# Designing a minibinder against a putative Se/S carrier protein

The target is a putative Se/S carrier protein-like domain-containing protein from Bacillota, possibly just one domain of it.

Target sequence: MKEYYIAVFKSKNYAMQIFYTLENHGYYFFNLISTPAQISGGCGYSIKFNRLSDIEYFRIVAGDLNSILQGVYSVERINGKRYYENITI

Starting minibinder: MSLEELLKKLKSFDPDKVTLSPEDEAMIRRFVSRFEIDPDDEDISDESLIKAAAFFAYMYARDNGSPEEEKRGLALANRLIELLKEKREKAKQ

The two are predicted to dock like this:
């Protein structure tokens, strides 16, 4: 069962810039989180969101996702343990 | 104003000199509510939170552009630091 999604960015500045801009547009569906250690060594910030279709808001504020994203991951919890899967968008 | 100058001003900011409106307080609390903190994350140091707040002030000043809005941006950023530190301490329990 998928719990949520994480957008992982190529730099800390992209995550903060996108998060600030989403807030400014009134798009309150996103959380700023620390990047999970399993994904990028545990450094930096990523953006958590609940519906994959909400990735379209990233396109609204940023345009070209390929220039800013390292990847998007689905997160699933099985028996209390989290699993991360890189997904194609 | 450069991000380095904003960092300096935030580190010396006197919270008693600026009073935020209830609307400003609500805006900052909405921002903090979506800033999730993991207490085991080394990136959630005081320095990391101050840098995040300085970036907020930088973006705010860029978008609004007046000296009055720069002062308000610094006050908002300082409040952001206060609330994020409170949230971090709460998360450590």
């Amino acid at each position: 069962m998928k719990e949520y999604y994480i957008a992982v960015f190529k730099s800390k500045n992209y995550a903060m810039q996108i998060f600030y801009t989403l807030e400014n547009h009134g798009y309150y569906f996103f959380n700023l989180i620390s990047t999970p250690a399993q994904i990028s060594g545990g450094c930096g910030y990523s953006i958590k969101f609940n519906r994959l279709s909400d990735i379209e808001y990233f396109r609204i504020v940023a345009g070209d996702l390929n220039s800013i994203l390292q990847g998007v991951y689905s997160v699933e919890r099985i028996n209390g343990k989290r699993y991360y899967e890189n997904i194609t968008i | 104003m450069s991000l380095e100058e904003l960092l300096k001003k935030l580190k010396s900011f006197d919270p008693d000199k600026v009073t935020l409106s209830p609307e400003d307080e609500a805006m900052i609390r909405r921002f903090v509510s979506r800033f999730e903190i993991d207490p085991d994350d080394e990136d959630i140091s005081d320095e990391s939170l101050i840098k995040a707040a300085a970036f907020f002030a930088y973006m705010y000043a860029r978008d609004n552009g007046s000296p009055e809005e720069e002062k308000r941006g610094l006050a908002l950023a300082n409040r952001l630091i206060e609330l994020l530190k409170e949230k971090r301490e709460k998360a450590k329990q």

None of these binders was made or assayed, so every structure and binding effect here is a computed prediction.

## Helix 2 and the following loop

The first design combined R34Y+D43Q. The binder's R34 lay against the target's F19, Y28 and N31 and formed a salt bridge with E23, while its D43 had no lasting contact. The pair was predicted to impair binding, so the starting design remained the reference, the best so far. Y34 still touched F19 and Y28, but the salt bridge was gone, as was a hydrogen bond from the binder's E36 to the target's N31. The lost charge pair was a plausible cause.

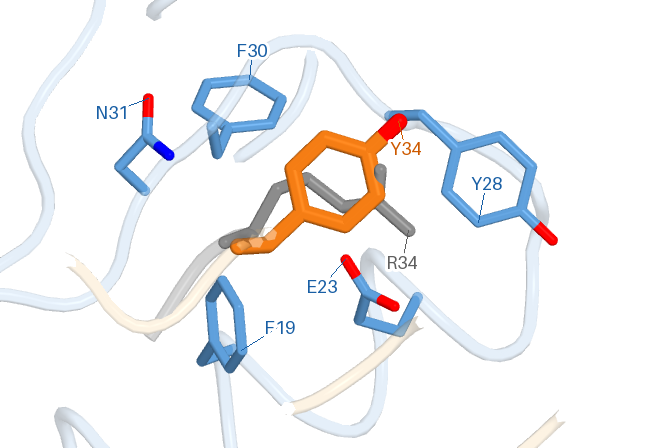
R34Y near the target's F19, E23 and Y28, with the old side chain gray, the new one orange and target residues blue. The close-ups each come from a single predicted structure, whose polar contacts are dashed; the description keeps to bonds found in a majority of the models.

R30Y replaced an arginine that only grazed the target's Y28. It was predicted to impair binding severely. No reliable bound arrangement emerged, and so faint an original contact did not explain why.

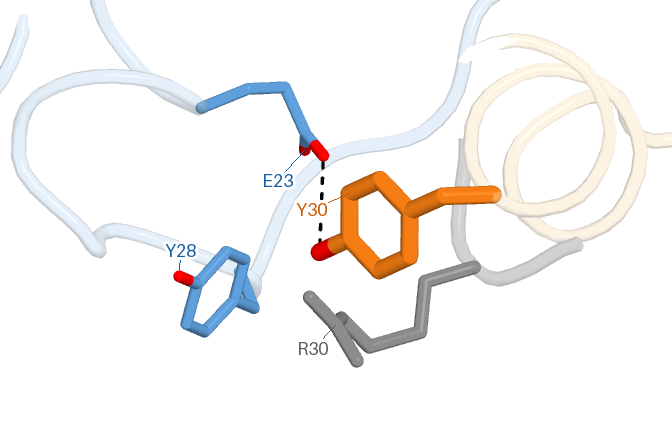
R30Y with the target's E23 and Y28.

F35S+E36R changed the loop. The binder's F35 rested on the target's L32 and Y45, while E36 touched I33, hydrogen-bonded to N31 and the L32 backbone, and formed a salt bridge with K48. Predicted binding was greatly impaired, and the complex could not be modelled with confidence. Removing a hydrophobic ring or placing a positive charge beside lysine could each have been responsible.

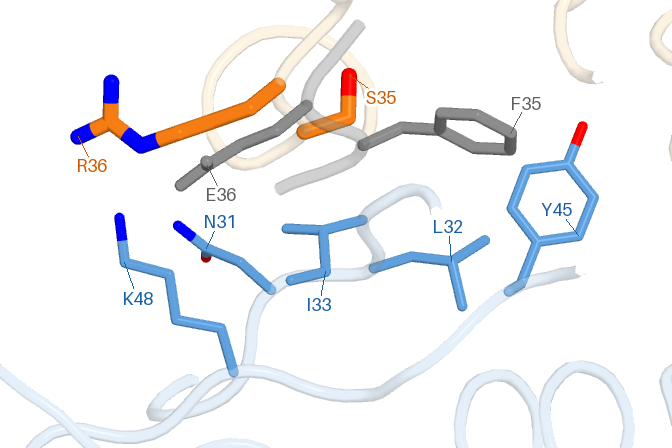
F35S+E36R overlaid on the earlier pose, with the target's L32, Y45 and K48.

## Positions 52 and 34

A52L enlarged a helix 3 residue that hardly reached the target's M16. This was predicted to improve binding, and the design became the reference. Leucine contacted both M16 and L32, probably filling hydrophobic space that alanine had left empty. Nearby, a backbone hydrogen bond between the binder's R34 and the target's N31 appeared, while the bond from E36 to N31 disappeared.

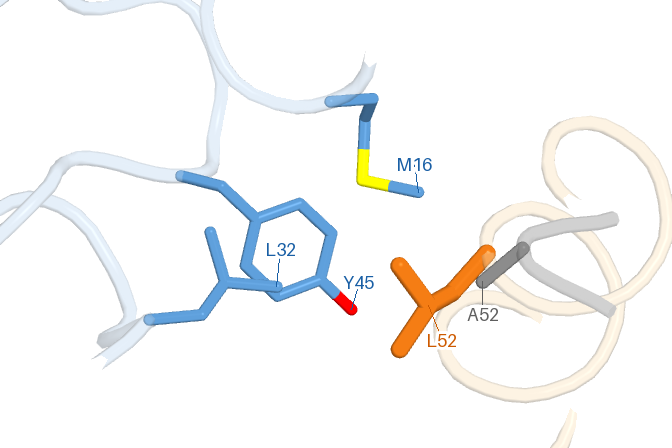
A52L with the target's M16, L32 and Y45.

R34Y then returned alone. In this reference, the arginine touched the target's F19 and Y28, paired with E23, and hydrogen-bonded to the Y28 backbone. The mutation was predicted to impair binding. Tyrosine kept the aromatic neighbors and the bonds made by its own backbone, but lost the polar links to E23 and Y28. Those apparently mattered more than the new contacts that the binder's F31 and F56 made with the target's M16.

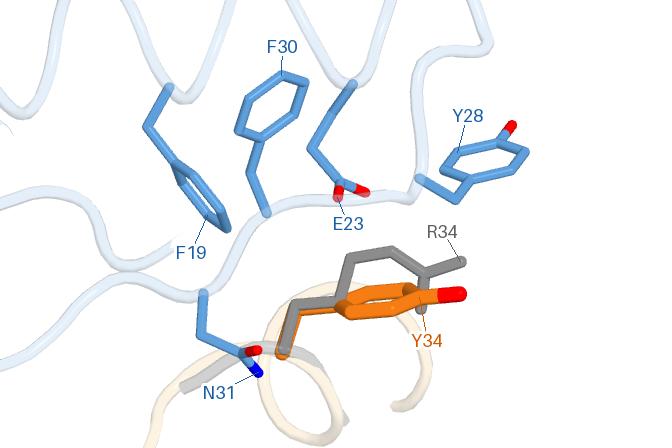
R34Y with the target's F19, E23, Y28 and N31.

L52K put lysine in place of the leucine lying against the target's M16 and L32. A large impairment of binding was predicted, with no dependable placement of the binder. Burying a charge among hydrophobic side chains was the likely cost.

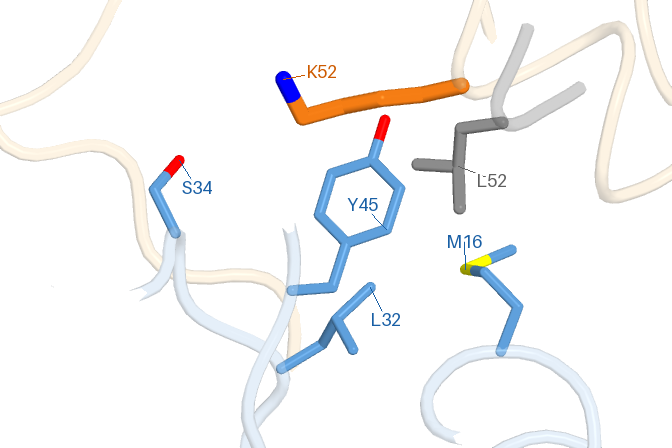
L52K with the target's M16, L32 and Y45.

R34S shortened the side chain that reached the target's F19, E23 and Y28. Predicted binding was essentially unchanged, and the reference kept arginine. Serine lost Y28 but still touched F19, retained the backbone bonds to N31 and L32, and hydrogen-bonded to E23. Set beside tyrosine, this suggested that a polar link to E23 was useful but need not be a salt bridge.

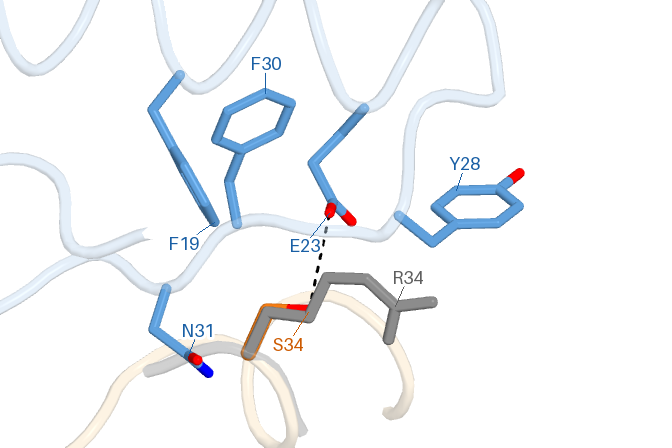
R34S with the target's F19, E23 and Y28.

## The loop and helix 3

E36M+E42Q removed two negative charges from the binder. E36 touched the target's I33 and formed a salt bridge with K48, and E42 lay against the target's S34. The pair was predicted to leave binding about the same and was not kept. M36 rested against N31 and K48 and preserved the backbone bond to L32, while Q42 made no consistent contact. The salt bridge seemed dispensable, perhaps because methionine's nonpolar contacts compensated.

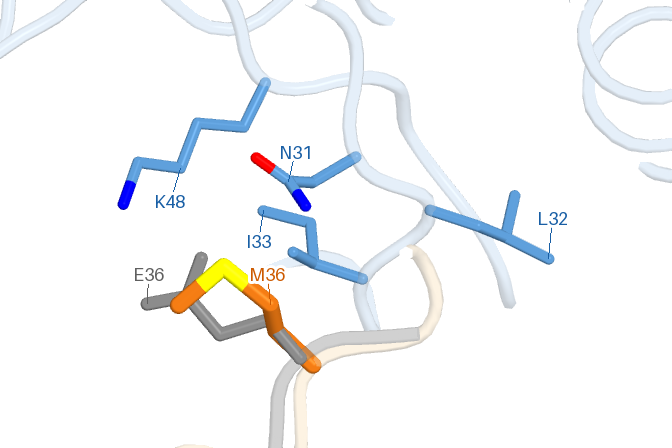
E36M with the target's N31, L32, I33 and K48.

E42D trimmed the binder side chain that met the target's S34. It made no appreciable difference to predicted binding, and the reference stood. Aspartate only brushed S34, suggesting that this contact contributed little.

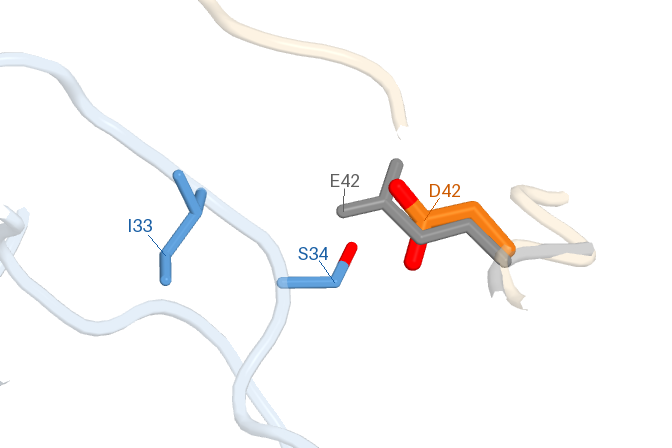
E42D with the target's I33 and S34.

L49N+D63R altered two helix 3 residues on the fringe of the interface: L49 skimmed the target's Y45, and D63 skimmed Y20 and N24. Together the mutations were predicted to impair binding sharply. The binder had no trustworthy pose, and these slight contacts could not account for the loss or assign it to either mutation.

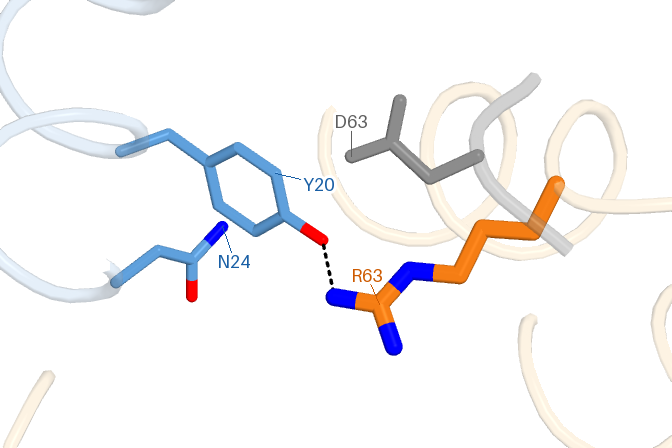
D63R with the target's Y20 and N24.

## Where helices 2 and 3 meet the target

F31L exchanged a ring that sat against the target's F19 for a branched side chain. Binding was predicted to hold about level, so phenylalanine stayed. Leucine touched E23 instead, and hydrogen bonds shifted among the binder's R34 and E36 and the target's F30 and N31. Another hydrophobic residue could apparently serve here.

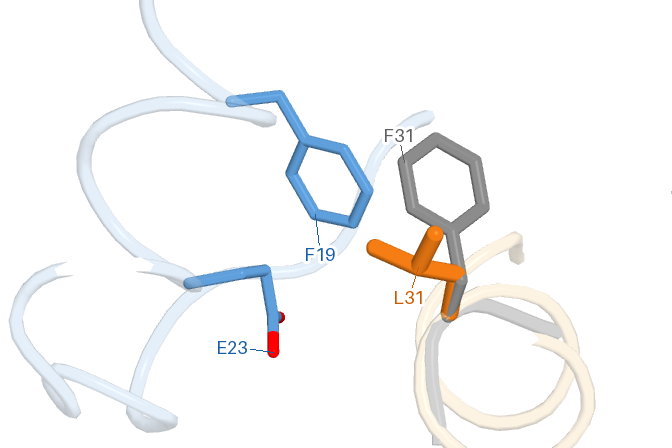
F31L with the target's F19 and E23.

R34N+F55L changed both helices. The binder's R34 still engaged the target's F19, E23 and Y28, while F55 covered N13, M16 and Q17. The combination was predicted to improve binding and became the reference, with A52L retained.

N34 hydrogen-bonded to the target's E23 and to the backbones of Y28 and F30, keeping the F19 contact and its own backbone bonds to N31 and L32. L55 touched N13 and M16 but not Q17, and the binder's F31 gained M16, Y20 and E23 as neighbors. A compact amide suits exposed backbone groups, and the smaller leucine may have let the helices settle closer, but neither mutation was tried alone.

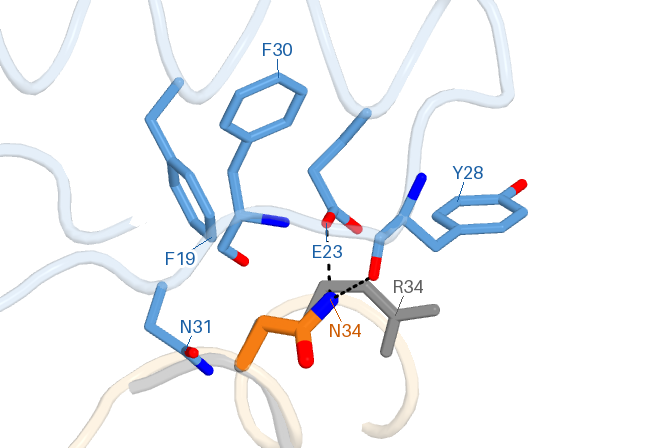
R34N with the target's E23, Y28, F30 and N31.

D38E+L52F enlarged two binder residues. D38 formed a salt bridge with the target's R82, and L52 nestled against M16, L32 and Y45. The prediction was for impaired binding. E38 scarcely reached R82, and F52 kept M16 and L32 but lost Y45. Either side chain may have been too large for its place.

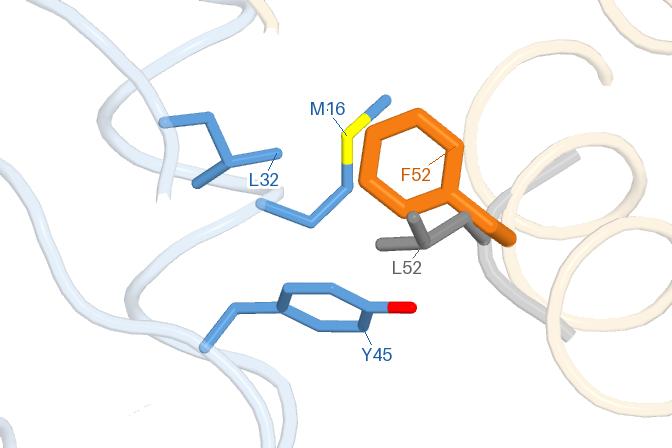
L52F with the target's M16, L32 and Y45.

In F31E+M59I, the mutations fell on a ring surrounded by the target's M16, F19, Y20 and E23 and a methionine resting on Q17 and Y20. They were predicted to impair binding heavily, and no convincing complex formed. Glutamate would have faced hydrophobic residues and the like charge of E23, although isoleucine's branched shape could also have contributed.

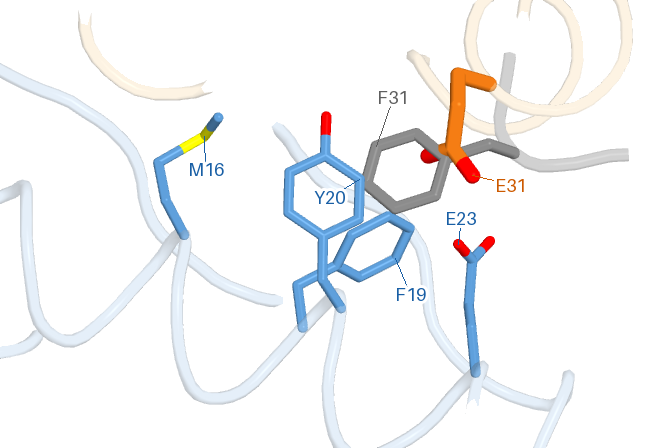
F31E with the target's M16, F19, Y20 and E23.

## The edges of helix 3

L49N+Y60R replaced binder residues that made only glancing contact with the target's Y45 and Y20, respectively. Binding was predicted to be badly impaired. N49 met the target's I33 and bonded to the S34 backbone, while R60 lay against Y20 and bonded to N24. However, the binder's F35 and S48 both lost the target's Y45, which may have outweighed those gains. Both designs containing L49N fared poorly, casting suspicion on that mutation without isolating it.

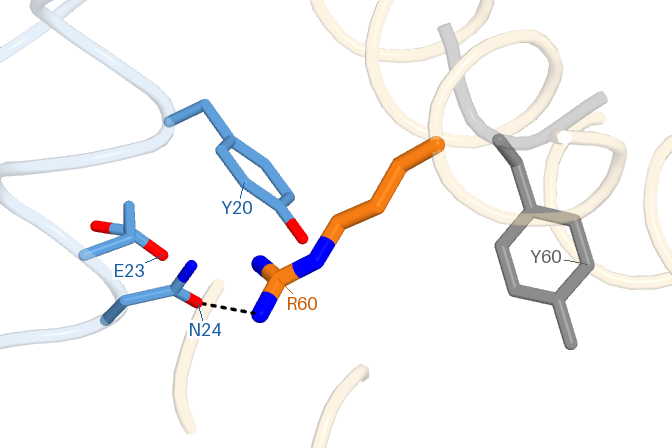
Y60R with the target's Y20, E23 and N24, the old binder overlaid on the new pose.

R62F changed a residue with no persistent target contact. It was predicted to impair binding substantially. Phenylalanine did not engage the target either, but the interface shifted. The binder's F31 traded the target's Y20 and E23 for L32, F35 gained I33, and N34 lost its bond to the Y28 backbone. The effect was presumably indirect, and the contacts did not reveal its origin.

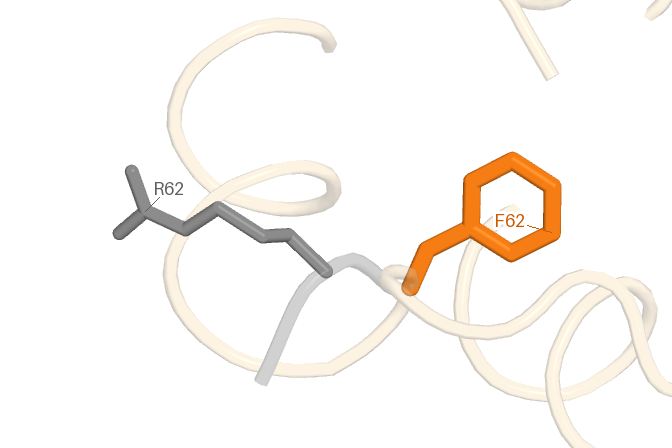
R62F, with the old binder overlaid on the new pose and no target residue close enough to draw.

## Position 31 in helix 2

F31H put a polar ring where phenylalanine contacted the target's M16, F19, Y20 and E23. Predicted binding was strongly impaired. Histidine hydrogen-bonded to E23 but lost the other neighbors. The binder's R30 also lost a salt bridge it made with E23 in the reference, while D63 gained a bond to the target's Y20. The new hydrogen bonds were probably poor compensation for the lost hydrophobic contact and charge pair.

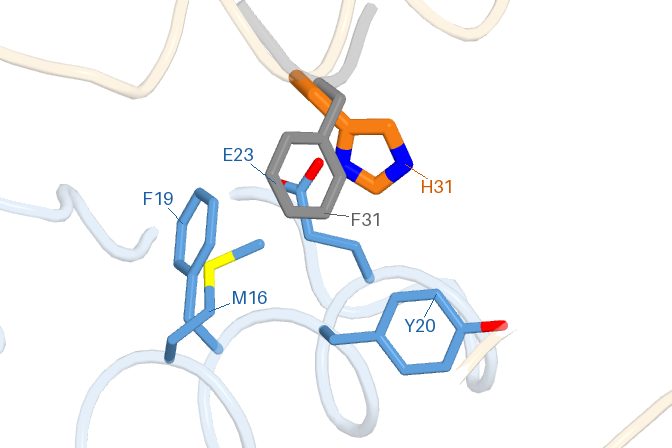
F31H with the target's M16, F19, Y20 and E23.

F31M placed a flexible, nonpolar chain among the same target residues. It was predicted to have little effect on binding and was not adopted. Methionine kept F19 and E23, and the binder's E42 gained a hydrogen bond to the target's S34. As with leucine, hydrophobic character seemed to matter more than a ring.

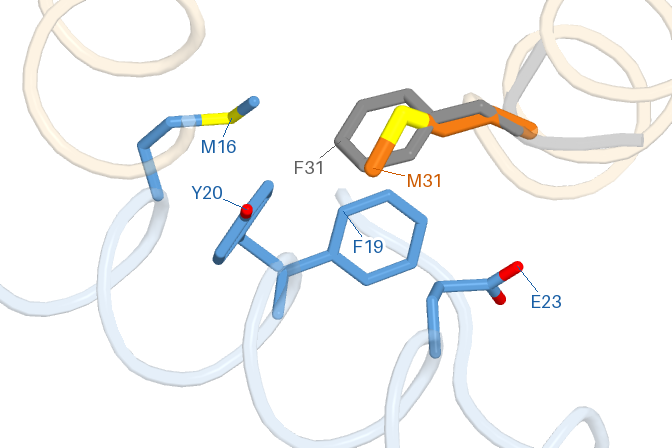
F31M with the target's M16, F19, Y20 and E23.

## The whole interface

The best design carried R34N+A52L+F55L. It had a confidently modelled interface and was predicted to bind far better than the starting design.

Final sequence: MSLEELLKKLKSFDPDKVTLSPEDEAMIRRFVSNFEIDPDDEDISDESLIKLAALFAYMYARDNGSPEEEKRGLALANRLIELLKEKREKAKQ

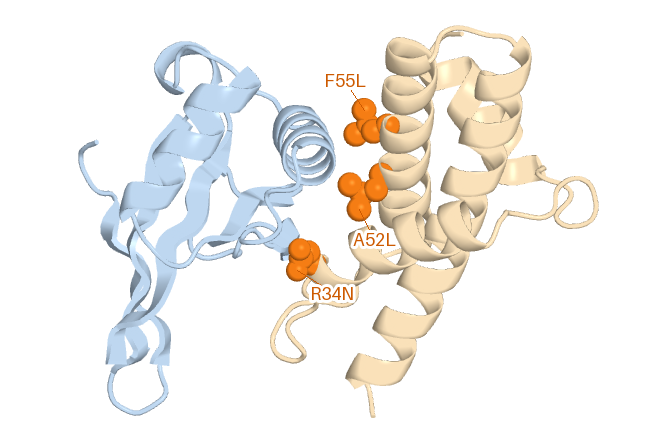
The final complex, with the target pale blue, the binder pale orange and side chains that differ from the start shown as orange spheres.

The predictions favored hydrophobic coverage of the target's M16, F19, Y20, L32 and Y45, supplied by binder positions 31, 35, 52, 55, 56 and 59. Leucine suited position 52 better than alanine or lysine. Position 31 accepted phenylalanine, leucine or methionine, but not histidine.

At binder position 34, they favored a polar side chain able to bond with the target's E23: arginine, serine or asparagine, the last tried only alongside L55. Backbone bonds from positions 34 and 36 held the target's strand at L32. Around this core, the binder's R30, E36 and D38 paired with the target's E23, K48 and R82, and S48 bonded to Y45, though the K48 salt bridge appeared replaceable.

The predictions argued against charge in the hydrophobic patch, tyrosine at binder positions 30 and 34, and phenylalanine at 62. They also gave reason for caution with L49, since a residue with little target contact was not necessarily free to change.